# Design review: an antibody Fv against a TusA family sulfurtransferase

The target is Sulfurtransferase TusA family protein.

Target sequence: MAASADKTVVNADKTFNASGLFCPEPILKMRKEFESLNSGEILEFIITDPGSVSDVPAWCKRTGNELVESAEDSGVYKFYIRKK

Starting Fv, with heavy (HC) and light (LC) chains each numbered sequentially: VH: QVQLVQSGAEVKKPGASVKVSCKASGYSFTVSSFHWVRQAPGQGLEWMGTIYPYNNKANYAQKFQGRVSMTRDTSTSTVYMELSSLRYEDTAVYYCARLGPIDDDDDDDDGFGYRLYWGQGTLVTVSS VL: QSVLTQPASVSGSPGQSITISCTGTSSDVGDDDYISWYQQHPGKAPKLMIYEDSKRPSGVSSRFSGSKSGNTASLTISGLQAEDEADYYCFSILPGNTLVFGGGTKLTVL

Co-folded model of the target and the binder:
């Protein structure tokens, strides 16, 4: 069991898996999925593109949405983003 | 903001090939997408294709499929576009462009967007 | 197959306001995605004027504004000046990182 990766469980209201997509597509598609959320809801955003990794925190900062948690395991990056 | 420097103008005969280079400055080369866009005299902007330097994969506009090849050299931070079987109508300015986040420090800005950062353009003339 | 349609030309007198339209014909262009506007003077690379439908990057005059309603984006230039004479392109990114430019609009300042 990867216990350290499992001990923080964030309940997401919606999941968008952008695995296999490359920058800028993950962010562009994610913003569309994010629009359907209500204030306070959390998106689980999954990417495999290392080129998009720094864009997620930047997007959160610029848009005022909260990056609640991030994790990486074997090239799969998960971001949990709360809609303001 | 000009961080893309392209190779110089070329004159080619019909049926030849041309290879245009675009040298990028900065640490984001391998994580950026690069695009080739051309503009014939008096005409609009025409997307030719996209290359991802991270994995050297390219996606070409259907019009150019079979005639265009896009490659990169990570050691020199350079992308290339080669167009073969040149025709007179291929006479154009060829731009490379990097698609990247807008660098804007306005503290009231709610948006996040991507923009093209353009090279200076390379004139390719196809002439007998 | 998405197309961004712009008028071929518009004109105005110094000090007037003009609007350039950009109409998408598919759900992936103009209707569901952000539109950017680029200005291009002869012999130069395009310059970004508007992104995310209505936002201005640093260094772009507040005389330039953008809006979008349904499938139609609009670029409005108020207080026209001679240096505004240029070609203007709307722009969008489609799935698969396909770039789409409108056909371009030539602005003449008379």
């Amino acid at each position: 069991m990867a216990a350290s990766a499992d001990k923080t469980v964030v309940n997401a209201d919606k999941t968008f898996n952008a695995s296999g997509l490359f920058c800028p597509e993950p962010i562009l598609k994610m913003r569309k999925e994010f629009e359907s959320l209500n204030s306070g809801e959390i998106l689980e955003f999954i990417i495999t593109d290392p080129g998009s990794v720094s864009d997620v925190p930047a997007w959160c900062k610029r848009t005022g949405n909260e990056l609640v948690e991030s994790a990486e395991d074997s090239g799969v990056y998960k971001f949990y983003i709360r809609k303001k | 903001q000009v961080q893309l420097v392209q190779s110089g103008a070329e004159v080619k005969k019909p049926g030849a090939s041309v290879k245009v280079s675009c040298k990028a400055s900065g640490y984001s080369f391998t994580v950026s997408s690069f695009h080739w866009v051309r503009q014939a005299p008096g005409q609009g902007l025409e997307w030719m294709g996209t290359i991802y330097p991270y994995n050297n994969k390219a996606n070409y506009a259907q019009k150019f499929q079979g005639r265009v090849s896009m490659t990169r050299d990570t050691s020199t931070s350079t992308v290339y576009m080669e167009l073969s079987s040149l025709r007179y109508e291929d006479t154009a300015v060829y731009y490379c462009a990097r698609l990247g986040p807008i660098d804007d420090d306005d503290d009231d800005d709610d948006g996040f967007g991507y923009r093209l950062y353009w090279g200076q353009g390379t004139l390719v003339t196809v002439s007998s | 197959q998405s197309v961004l349609t712009q008028p071929a030309s518009v004109s105005g007198s110094p000090g007037q306001s003009i609007t350039i339209s950009c109409t998408g014909t598919s759900s992936d262009v103009g209707d569901d995605d952000y539109i950017s506007w680029y200005q291009q003077h002869p012999g130069k690379a395009p310059k970004l004027m508007i992104y995310e439908d209505s936002k201005r990057p640093s260094g772009v005059s507040s005389r330039f504004s953008g809006s979008k309603s349904g499938n139609t984006a609009s670029l409005t230039i108020s207080g026209l000046q001679a240096e505004d004479e240029a070609d203007y392109y709307c722009f969008s990114i489609l799935p698969g990182n396909t770039l789409v430019f409108g056909g371009g609009t030539k602005l003449t300042v008379l």

Every structure and binding effect described here is a computational prediction, and none has been measured.

## Mutant 1: HC P101H and HC F112Y

HC Pro101 grazes target Asp55, while HC Phe112, also in CDR-H3, rests against target Ile27, Asp55, Ala58, Trp59 and Arg62. Due to P101H and F112Y, the predicted interaction is undermined. No reliable binding geometry emerges. The added hydroxyl may suit this largely nonpolar patch poorly, but the histidine could equally be responsible.

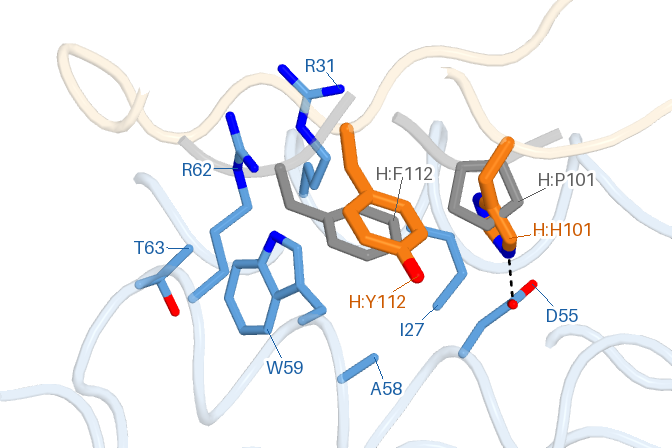
HC F112Y and P101H with target Ile27, Arg31, Asp55, Ala58, Trp59, Arg62 and Thr63, showing old side chains in gray, new ones in orange and target residues in blue. In every panel, a dashed line is a polar contact in that particular model; only those that persist from model to model count as bonds in the text.

## Mutant 2: LC G96R

In CDR-L3, the LC Gly96 backbone hydrogen-bonds to target Glu25. Assuming the binder acquires G96R, the modelled complex will be about as stable as before. The arginine only brushes Glu25 and forms no salt bridge, which may explain why its charge adds nothing. The swap is not kept.

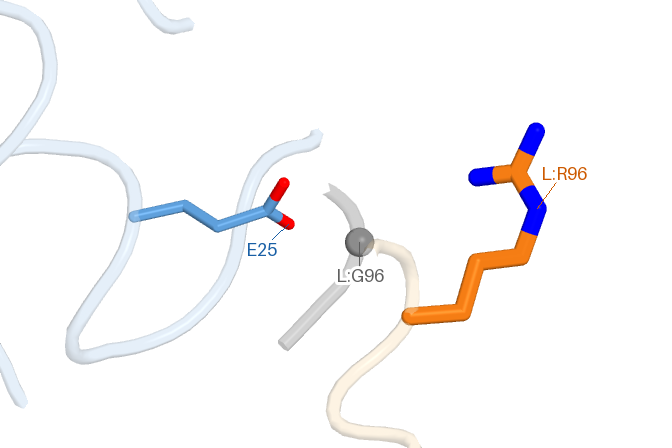
LC G96R with target Glu25.

## Mutant 3: LC D33E

LC Asp33, in CDR-L1, forms a salt bridge with target Lys32. The D33E mutant is predicted to roughly keep the affinity of the parent sequence, which stays in place. The longer glutamate finds no lasting partner, suggesting that this bridge contributes little.

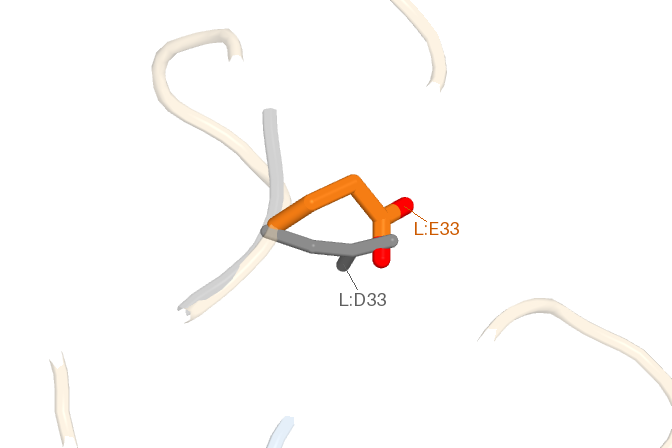
LC D33E, with the old binder overlaid on the new pose and no target residue near enough to draw.

## Mutant 4: HC G111Y and HC Y114D

In CDR-H3, HC Gly111 skims target Arg62. HC Tyr114 lies against target Pro24, Ile27, Leu28 and Asp55, hydrogen-bonding to the last. Note that G111Y with Y114D is expected to weaken the complex.

HC Tyr111 remains peripheral. HC Asp114 keeps target Leu28 and pairs with target Arg31, but loses the ring's other contacts. The salt bridge probably cannot repay that loss, although neither swap is tested alone.

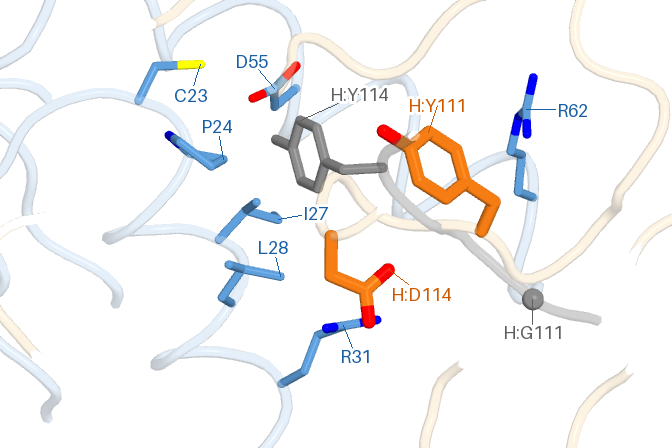
HC Y114D and G111Y with target Cys23, Pro24, Ile27, Leu28, Arg31, Asp55 and Arg62.

## Mutant 5: HC F112S and LC Y51F

HC Phe112 covers the helical patch around target Trp59, whereas framework residue LC Tyr51 makes no consistent contact. For F112S with Y51F, the predicted call is far worse. The Fv cannot be placed with confidence. Losing the large HC ring is the likelier cause, given how conservative the LC swap is.

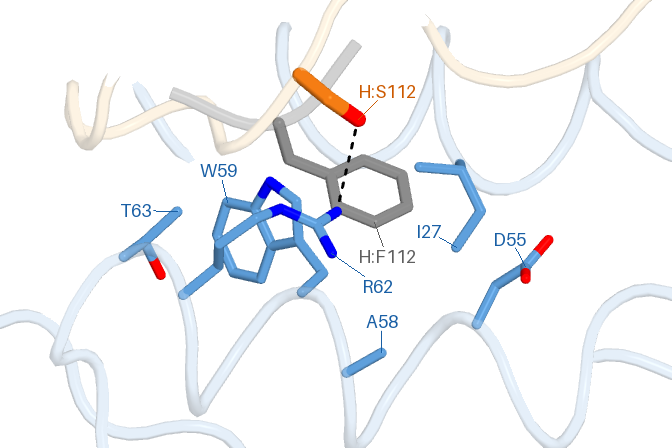
HC F112S with target Ile27, Asp55, Ala58, Trp59, Arg62 and Thr63.

## Mutant 6: HC P53V

HC Pro53, in CDR-H2, has no lasting contact with the target. The computed verdict on P53V is an improved binder, and it becomes the parent sequence.

Valine does not engage the target either. Elsewhere, the HC Phe112 backbone hydrogen-bonds to target Arg31, LC Asp32 pairs with target Lys32, and LC Ile93 reaches target Pro24. Releasing proline's backbone constraint may let the Fv settle differently, though local contacts do not explain the gain.

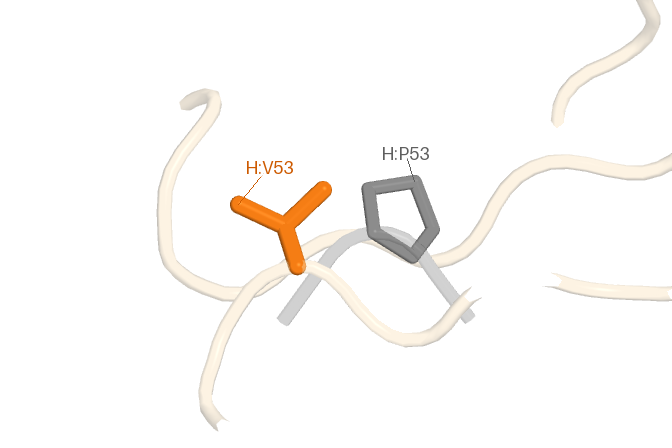
HC P53V, with no target residue near enough to draw.

## Mutant 7: HC L99G and LC D33P

HC Leu99, in CDR-H3, sits against target Pro24, while LC Asp33 has no steady partner in this parent sequence. Due to L99G and D33P, the predicted interaction is severely undermined.

Neither new residue holds the target, and HC Phe112 loses target Ala58 and Trp59. Glycine plausibly leaves a cavity, although proline might also distort CDR-L1.

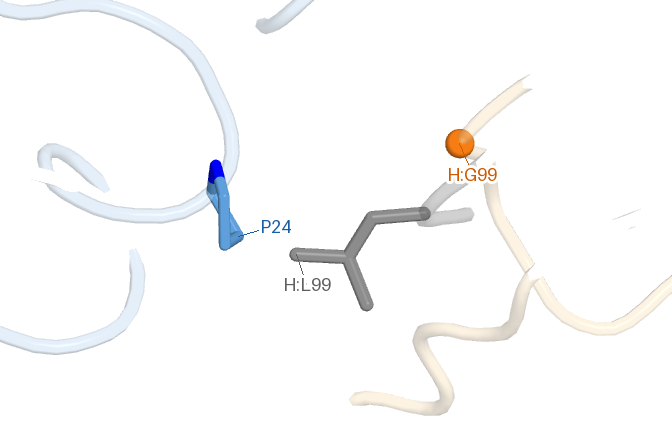
HC L99G with target Pro24.

## Mutant 8: HC L99M and HC Y114I

HC Leu99 and Tyr114 both touch target Pro24, and the tyrosine also meets target Cys23, Ile27, Leu28 and Asp55. Assuming the binder acquires L99M and Y114I, the modelled complex will be much less stable. Its geometry is too uncertain to read. Isoleucine offers neither ring nor hydroxyl, making it the stronger suspect, but methionine is not cleared.

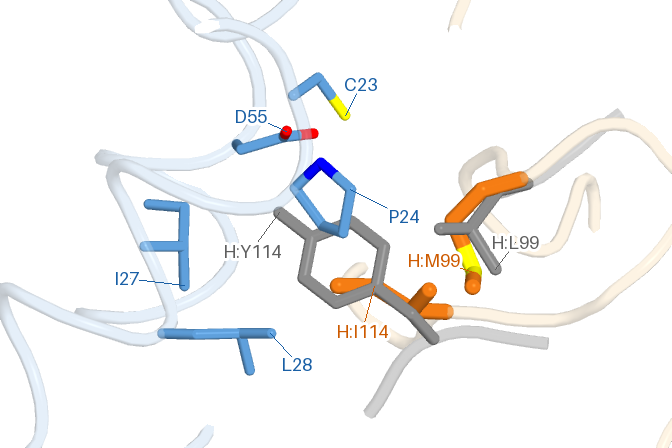
HC Y114I and L99M with target Cys23, Pro24, Ile27, Leu28 and Asp55.

## Mutant 9: HC F112W

HC Phe112 spans target Ile27, Asp55, Ala58, Trp59 and Arg62, with its backbone bonded to target Arg31. The F112W mutant is predicted to keep about the same affinity. Tryptophan preserves all of these contacts except Ile27, suggesting that either large hydrophobic ring serves. The parent sequence retains phenylalanine.

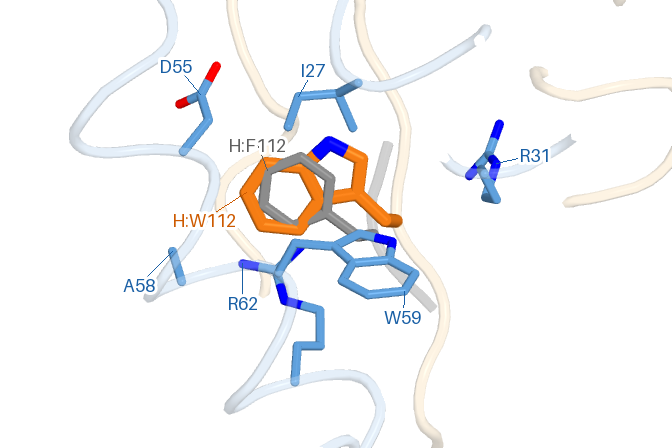
HC F112W with target Ile27, Arg31, Asp55, Ala58, Trp59 and Arg62.

## Mutant 10: HC Y114R

HC Tyr114 combines nonpolar packing around target Pro24 with a hydrogen bond to target Asp55. Note that Y114R is expected to weaken the complex greatly. Arginine could in principle pair with Asp55, yet no dependable arrangement appears. This lone swap shows that the position matters, probably because the nonpolar surface favors a ring over a flexible, charged chain.

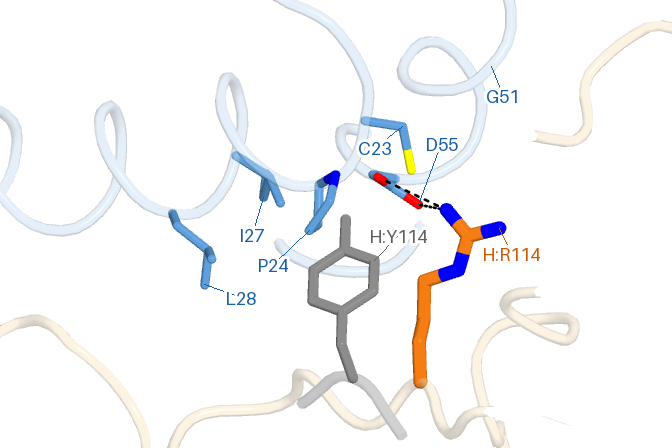
HC Y114R with target Cys23, Pro24, Ile27, Leu28, Gly51 and Asp55.

## Mutant 11: HC Y54K and HC Y114M

HC Tyr54, in CDR-H2, leans on target Pro50, and HC Tyr114 bridges target Pro24 and Asp55. For Y54K with Y114M, the predicted call is far worse. No trustworthy contacts can be assigned. Methionine cannot reproduce the hydroxyl's hydrogen bond, so hydrophobicity alone may be insufficient, though removing the second ring may contribute too.

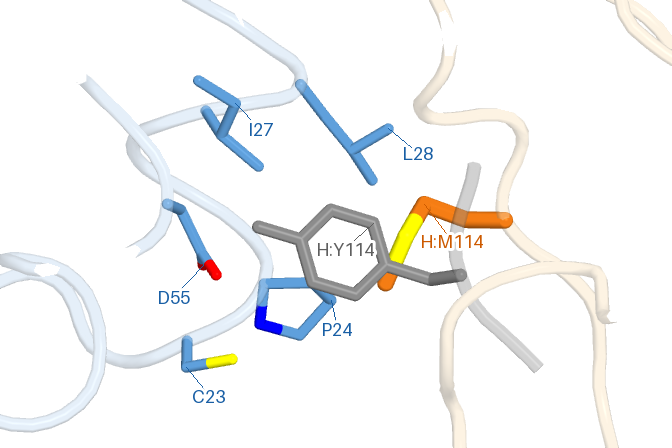
HC Y114M with target Cys23, Pro24, Ile27, Leu28 and Asp55.

## Mutant 12: HC G111E and HC F112E

HC Gly111 just reaches target Arg62, and HC Phe112 covers the adjoining patch around target Trp59. The computed verdict on G111E with F112E is a badly impaired binder. The complex has no well-defined pose. Adding carboxylates to an already acidic loop probably sacrifices packing and may repel target Asp55.

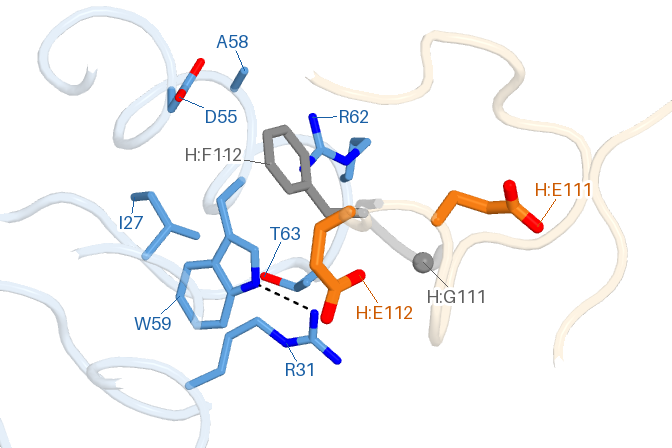
HC F112E and G111E with target Ile27, Arg31, Asp55, Ala58, Trp59, Arg62 and Thr63.

## Mutant 13: HC S33N and HC L99F

HC Ser33, in CDR-H1, grazes target Cys23, while HC Leu99 contacts target Pro24. Due to S33N and L99F, the predicted interaction is reinforced, and both join P53V in the parent sequence.

HC Phe99 covers target Cys23 as well as Pro24, whereas HC Asn33 only brushes target Phe22, Cys23 and Asp49. The backbones of HC Val31 and Asp110 gain hydrogen bonds to target Gly51 and Trp59 respectively, although some contacts lapse, including the LC Asp32 salt bridge. Fuller packing by the ring is a plausible reason, but the credit belongs to the pair.

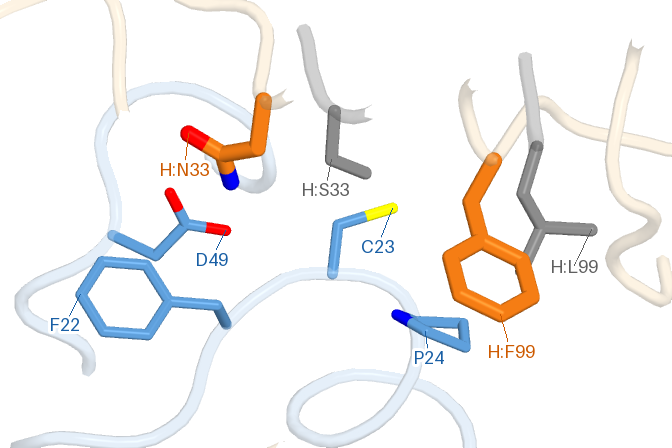
HC L99F and S33N with target Phe22, Cys23, Pro24 and Asp49.

## Mutant 14: HC N33H and HC G113N

HC Asn33 lightly touches target Phe22, Cys23 and Asp49, and HC Gly113, in CDR-H3, skims target Arg31. Assuming the binder acquires N33H and G113N, the modelled complex will be about as stable as before, so neither is kept.

HC His33 packs against target Phe22 and Asp49 and hydrogen-bonds to the latter, while HC Asn113 bonds to target Arg31. The backbone bonds of HC Val31 and Asp110 disappear, so gains and losses may cancel.

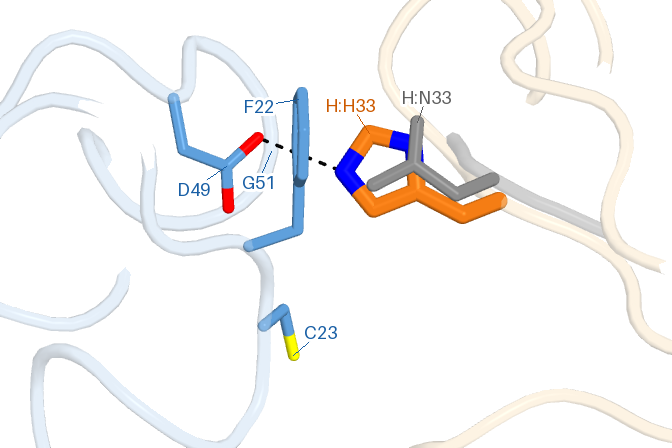
HC N33H with target Phe22, Cys23, Asp49 and Gly51.

## Mutant 15: HC F99R

HC Phe99 rests on target Cys23 and Pro24. The F99R mutant is predicted to lose much of its affinity. Arginine keeps Cys23 and forms a salt bridge with target Asp55, but the pose shifts, and the Pro24 contact and the backbone bonds of HC Val31 and Asp110 are lost. Charge pairing appears to be a poor substitute for nonpolar fit here.

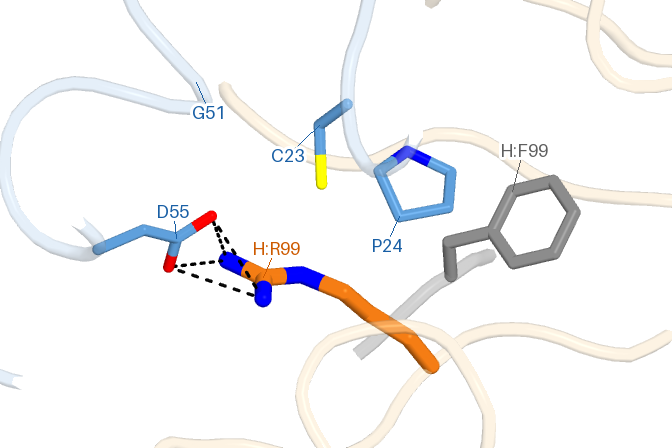
HC F99R with target Cys23, Pro24, Gly51 and Asp55.

## The final design and what the target wants

The best design is mutant 13, carrying HC S33N, P53V and L99F. It is predicted to bind far better than the starting Fv, with a confidently modelled interface.

Final Fv: VH: QVQLVQSGAEVKKPGASVKVSCKASGYSFTVSNFHWVRQAPGQGLEWMGTIYVYNNKANYAQKFQGRVSMTRDTSTSTVYMELSSLRYEDTAVYYCARFGPIDDDDDDDDGFGYRLYWGQGTLVTVSS VL: QSVLTQPASVSGSPGQSITISCTGTSSDVGDDDYISWYQQHPGKAPKLMIYEDSKRPSGVSSRFSGSKSGNTASLTISGLQAEDEADYYCFSILPGNTLVFGGGTKLTVL

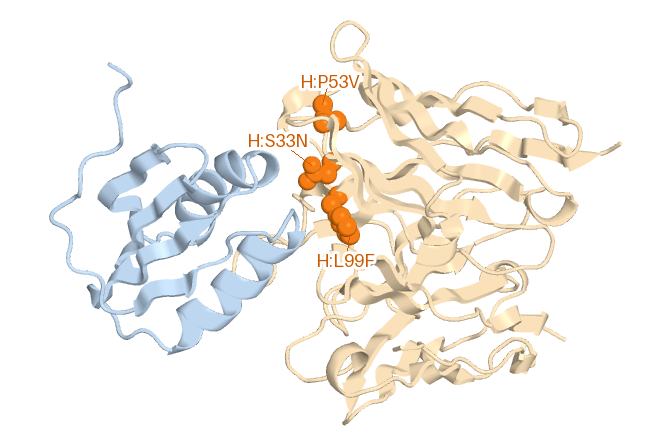
The final complex, with the target pale blue, the binder pale orange and side chains that differ from the start as orange spheres.

The predictions favor an aromatic core in CDR-H3. HC 114 prefers tyrosine, with its ring against target Cys23, Pro24, Ile27 and Leu28 and a hydrogen bond to target Asp55. HC 112 takes phenylalanine or tryptophan against target Ala58, Trp59 and Arg62. HC 99 favors nonpolar bulk over target Cys23 and Pro24, faring best as phenylalanine alongside HC Asn33.

Around that core, HC Val31, Tyr52 and Tyr54 together cover target Phe22, Pro50 and Gly51, and valine is favored over proline at HC 53. The charged swaps tried at LC 33 and 96 make little predicted difference.

The predictions argue against shrinking the core side chains or placing a charge at those positions. Even where a salt bridge to target Arg31 or Asp55 forms, mutants that give up a core ring for it are expected to bind more weakly.